Designing a minibinder against a bacterial YHS domain-containing protein

Target, the YHS domain-containing protein: MSKTTLTDGSPVTPDHREINPATGQQKGYVVLSAEERAKGFVRPVRRTYVHSKCGVATTMGQAIAETYARQPDFYSGTFCVGCRPHFPVGEDGEFVWDDGSKVGT

Starting binder: SLVAELRREFSRLFPLLAKYFDEFFRLARKLRGYDQYREALEEVAEKNGIDPGSISDEDVYNIKEAFREARRRLRQ

Every structure and outcome here reflects a computed view of the interface, not a laboratory measurement.

The first mutant combines Y34H, R38Q and D57Y in the binder, and its predicted affinity is higher than that of the starting design. In helix 4, Asp57 hydrogen-bonds to target Thr4 and rests on Val12. The larger tyrosine gives up Thr4 but lies against target Val12, His16 and Val30 and hydrogen-bonds to His16 and Arg17. In helix 3, His34 keeps the backbone hydrogen bond and packing with target Phe74 but loses Val30, while Gln38 only grazes target Arg17, against which Arg38 packs. The broader reach of Tyr57 is a plausible source of the gain, though this mutant alone cannot assign credit. It becomes the reference, the design on which further substitutions are made and judged.

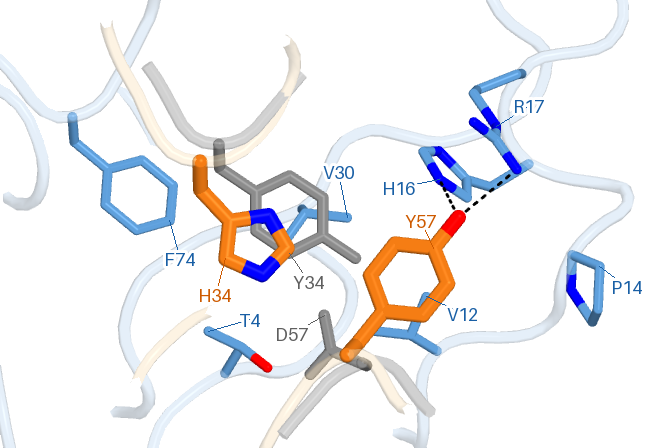
D57Y and Y34H near target Thr4, Val12, His16, Arg17, Val30 and Phe74, with old side chains gray, new ones orange and target residues blue. Dashes in these pictures mark polar contacts in a single prediction; the text follows the consensus of the predictions, so the two can differ.

K47R, in helix 3, is expected to reduce affinity. Neither lysine nor arginine makes lasting contact with the target, so the contacts do not explain the loss. Lys47 stays.

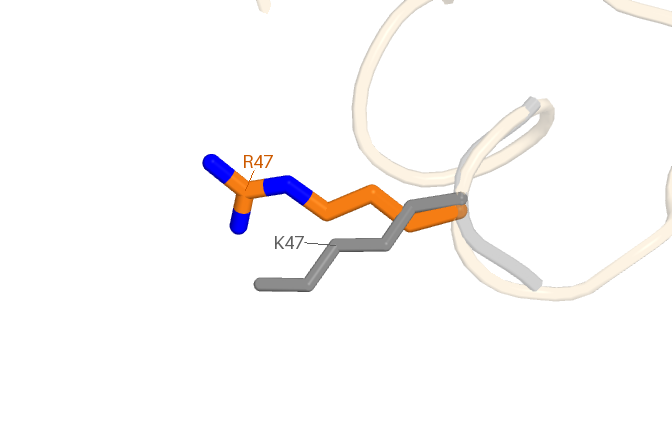
K47R, with no target residue near enough to be drawn.

Together, H34W, D35H and E58T are expected to hurt greatly. In the reference, His34 holds target Phe74, Asp35 hydrogen-bonds to target Ser76, and Glu58 in helix 4 lies against target Ser2 and Lys3, bonding to the latter's backbone. The mutant cannot be placed reliably on the target. Bulkier rings may crowd the helix 3 contacts, or threonine may be too short for Lys3, but the effects cannot be separated.

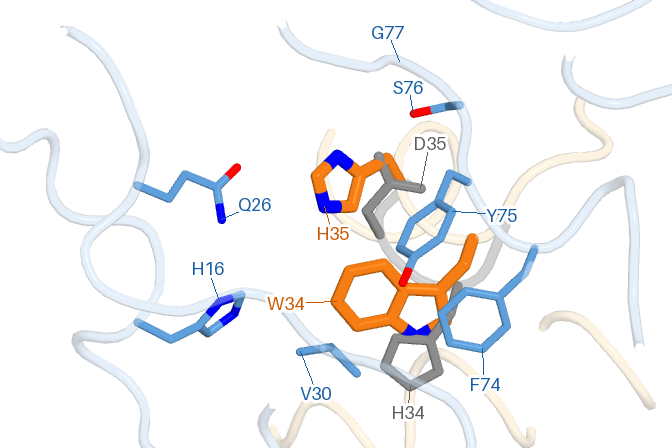
H34W and D35H with target His16, Val30, Phe74, Tyr75 and Ser76.

With R32S, S56D and Y61N, predicted affinity is much lower. The binder's loop residue Arg32 hydrogen-bonds to the target backbone at Pro72, Tyr75 and Gly104, and its Tyr61, in helix 4, nestles among target Lys3, Thr4, Leu32 and Phe74. Binder Ser56, also in a loop, has no stable partner. No dependable binding mode emerges, probably because short polar side chains replace large, well-connected ones.

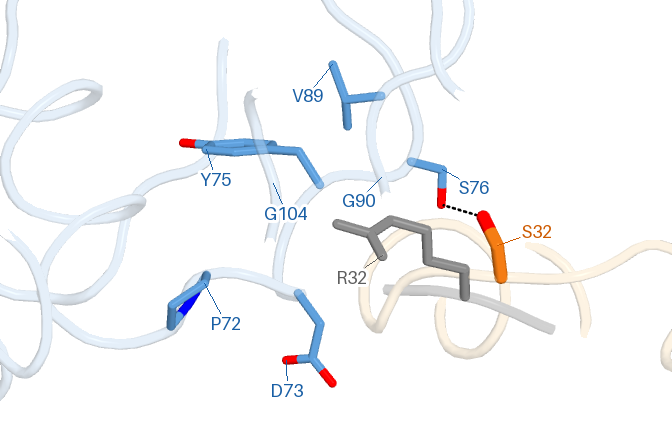
R32S with target Pro72, Asp73, Tyr75, Ser76, Val89 and Gly104.

The mutant carrying G33R, Y61N and E65I underperforms badly in silico, and its position on the target is uncertain. It removes the Tyr61 ring again and replaces Glu65 of helix 4, which hydrogen-bonds to target Gln71, with a nonpolar residue. It also puts a long side chain where the loop's Gly33 skims target Asp73, Phe74 and Tyr75. Any of these could contribute, and none is kept.

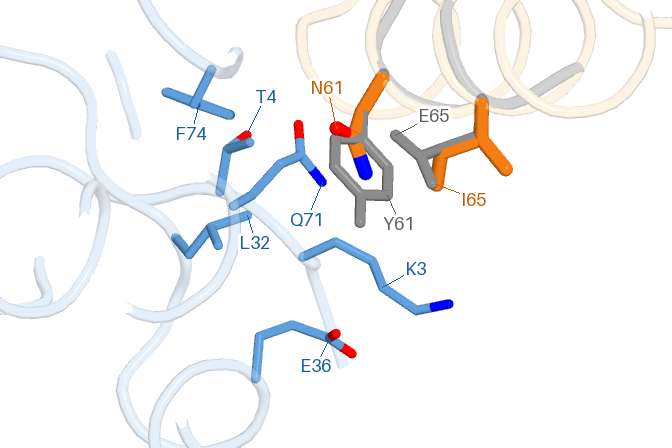
Y61N and E65I, laid onto the earlier design's pose, with target Lys3, Thr4, Leu32, Gln71 and Phe74.

R68D, in helix 4, lowers predicted affinity. Arg68 forms a salt bridge with target Asp73 and leans on Gln71, whereas aspartate sets a negative charge beside Asp73. Binder Lys64 takes over the salt bridge and loses its hydrogen bond to target Gln71, while binder Tyr61 loses contact with target Thr4. The cost may come from this rearrangement as well as from repulsion. The reference is unchanged.

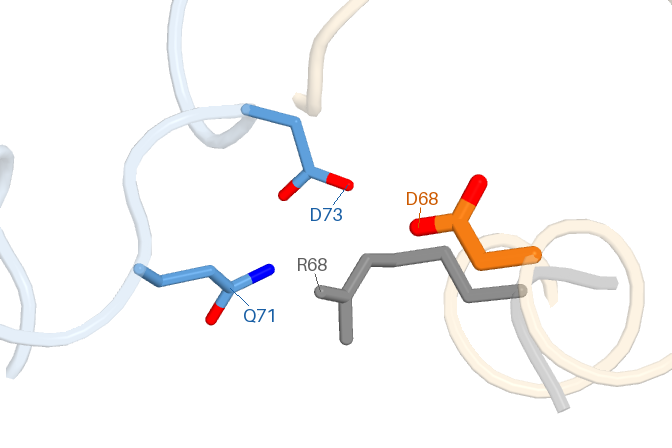
R68D with target Gln71 and Asp73.

Q38L is expected to reduce affinity sharply. Gln38 only brushes target Arg17, yet leucine leaves the binder without a reliable placement. A nonpolar side chain may suit this charged neighborhood less well than glutamine or arginine, but so faint a contact does not explain so large an effect.

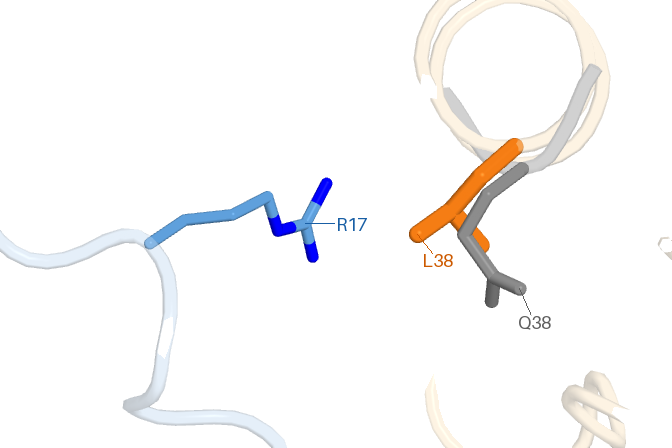
Q38L beside target Arg17.

For R32Q, predicted affinity falls far below the reference. Arginine's long side chain ends in a guanidinium group well suited to donating hydrogen bonds to backbone carbonyls. The shorter glutamine loses the bonds to target Pro72, Tyr75 and Gly104 and merely grazes Ser76 and Val89. This single substitution points to Arg32 as an anchor.

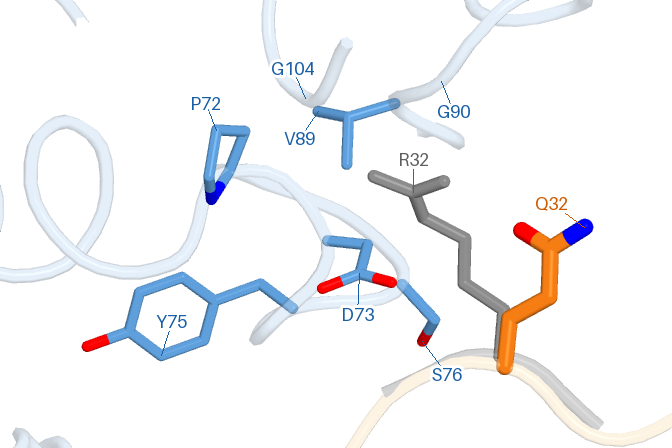
R32Q with target Pro72, Tyr75, Ser76, Val89 and Gly104.

Combining G33M, D35N and Y61V is expected to hurt severely, and no trustworthy complex is modelled. Methionine adds bulk to the binder's loop, asparagine removes the charge from the partner of target Ser76, and valine probably cannot cover the surface that Tyr61 does. Their individual shares are unknown, and all are discarded.

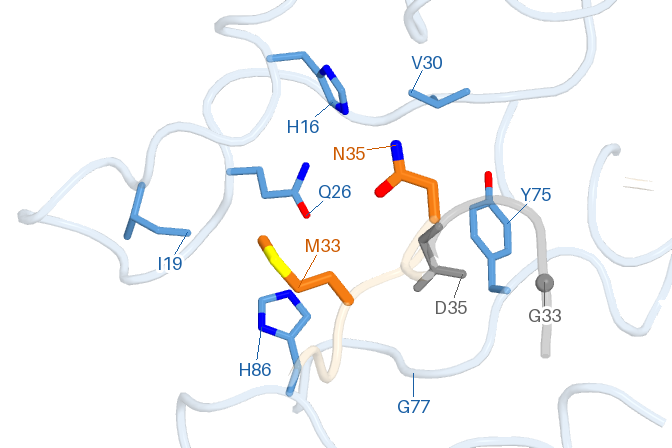
D35N and G33M with target His16, Ile19, Val30, Tyr75 and Gly77.

K64F, in helix 4, is expected to enhance affinity. Lys64 hydrogen-bonds to target Gln71 and lies against Phe74. Phenylalanine sacrifices the bond but meets Phe74 with an aromatic ring, plausibly a better match for that nonpolar surface. Elsewhere, binder Arg32 gains a hydrogen bond to the backbone of target Val89 and contact with Gly104, and binder His34 reaches target Val30 as Tyr57 leaves it. This mutant is the new reference.

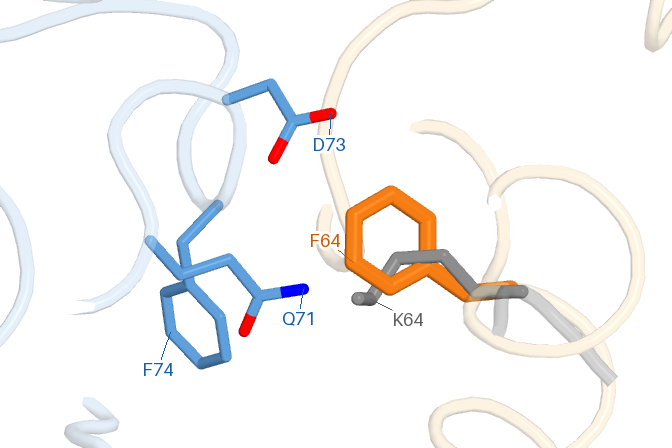
K64F with target Gln71, Asp73 and Phe74.

Y57D, which restores the starting residue, underperforms in silico. Aspartate recovers the hydrogen bond to target Thr4 and still touches Val12, but loses His16 and Arg17. The contacts just gained by binder Arg32 and His34 also disappear. Tested alone, tyrosine is thus the preferred residue, probably for its reach, and it stays.

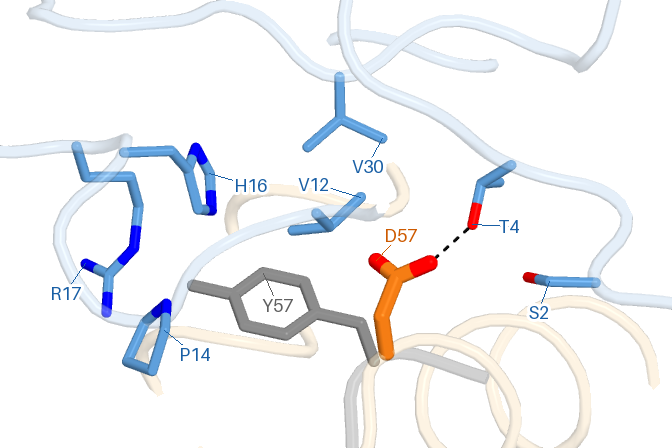
Y57D with target Thr4, Val12, His16, Arg17 and Val30.

Predicted affinity is much lower with D35H. Asp35 hydrogen-bonds to both the backbone and the side chain of target Ser76, a job that suits a compact carboxylate. With histidine the binder finds no convincing placement, which suggests that the ring cannot reproduce this arrangement.

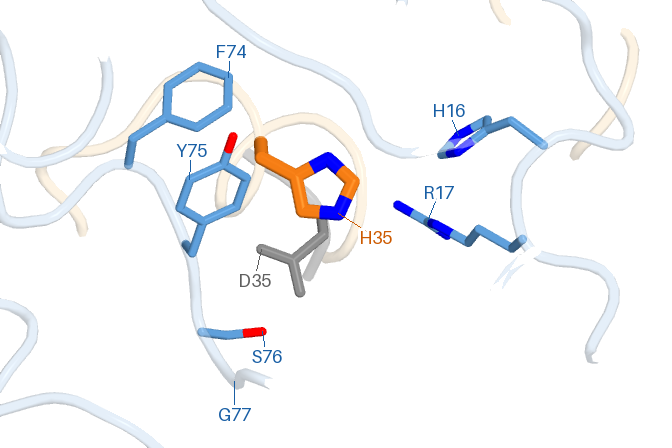
D35H with target His16, Arg17, Phe74, Tyr75 and Ser76.

R32T is expected to hurt. In the current reference, Arg32 bonds to the target backbone at Pro72, Tyr75, Val89 and Gly104, whereas threonine makes only glancing contact with Ser76. Like glutamine, it is polar but apparently too short to stand in for arginine.

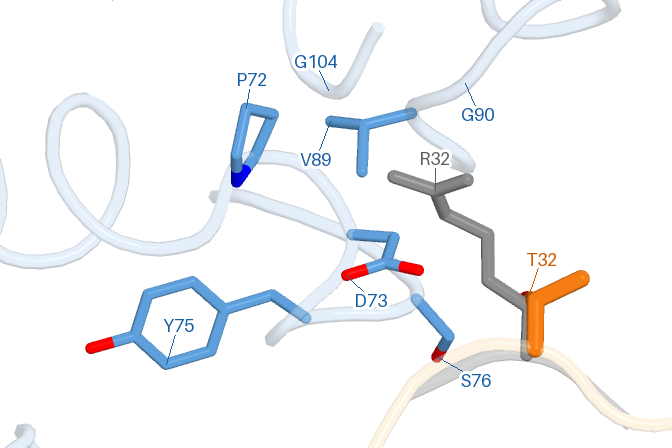
R32T with target Pro72, Tyr75, Ser76, Val89 and Gly104.

R68D, now made alongside Phe64, outperforms the reference in silico and is carried forward. As before, the salt bridge to target Asp73 gives way to neighboring like charges. Meanwhile, contact with target Val30 passes from binder His34 back to Tyr57. These contacts do not readily explain the gain. One possibility is that there is no longer a Lys64 to be drawn away from target Gln71. Whatever the cause, a substitution can have opposite predicted effects when the residue one helical turn away changes.

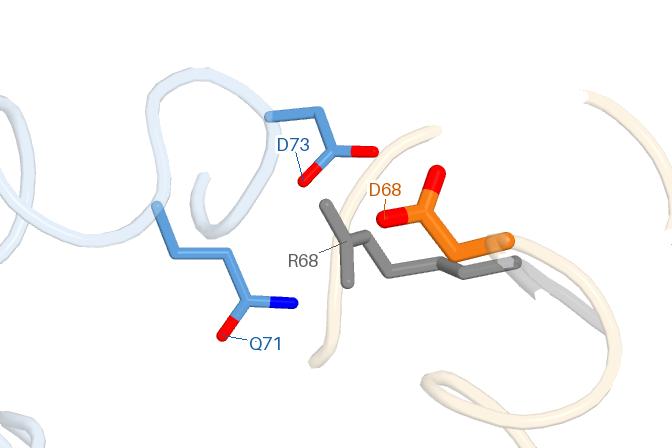
R68D beside target Gln71 and Asp73.

On this new reference, Y57D is expected to reduce affinity greatly. Aspartate again settles for target Thr4 and Val12, giving up His16, Arg17 and now Val30. Binder Tyr61 also loses contact with target Gln71, and new packing between binder Gln38 and target Arg17 evidently does not compensate. The preference for tyrosine holds in both backgrounds.

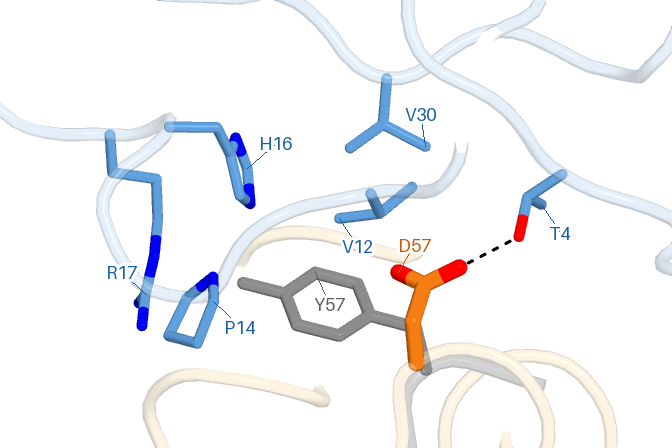
Y57D among target Thr4, Val12, His16, Arg17 and Val30.

D35L underperforms by a wide margin in silico. Leucine rests against target His16 and Arg17, but its side chain cannot make aspartate's hydrogen bonds to Ser76. Binder Glu65 gains a salt bridge with target Lys3, while binder Tyr57 loses target Val30. Taken with D35H, this suggests that the polar fit to Ser76 matters more than added bulk.

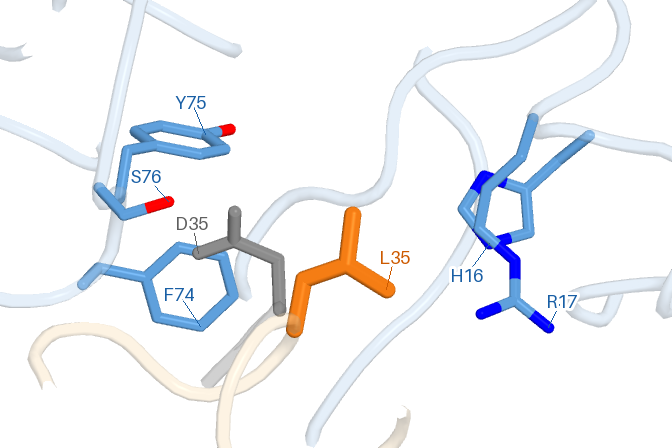
D35L with target His16, Arg17, Phe74, Tyr75 and Ser76.

The best design overall carries Y34H, R38Q, D57Y, K64F and R68D. Its interface is confidently modelled, and its predicted affinity is far higher than that of the starting binder.

Final binder: SLVAELRREFSRLFPLLAKYFDEFFRLARKLRGHDQYQEALEEVAEKNGIDPGSISYEDVYNIFEAFDEARRRLRQ

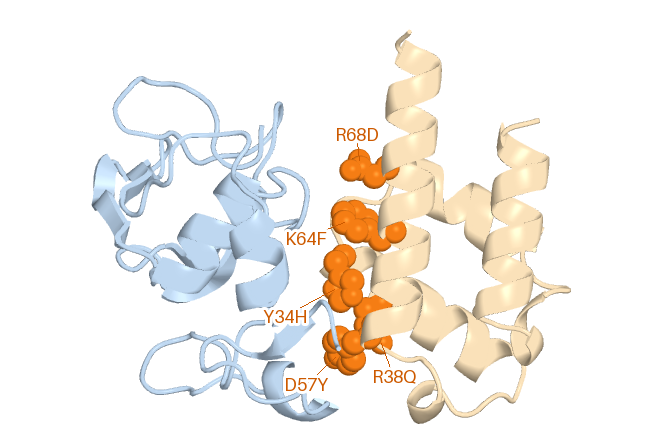
The whole final complex, with the target pale blue, the binder pale orange and the side chains that differ from the start as orange spheres.

Against this target, the predictions favor a binder with arginine at 32 to reach the target backbone at Pro72, Tyr75, Val89 and Gly104, and aspartate at 35 to hydrogen-bond with target Ser76. Between them, binder residue 34 pairs its backbone with that of target Phe74. Along helix 4 they favor aromatic rings: Tyr57 against target Val12, His16, Arg17 and Val30, Phe64 against target Phe74, and probably Tyr61, although it is replaced only in combinations. Aspartate at binder position 68 is favored with Phe64 but not with Lys64. The binder changes to avoid are shorter side chains at 32, histidine or leucine at 35, leucine at 38, arginine at 47 and aspartate at 57.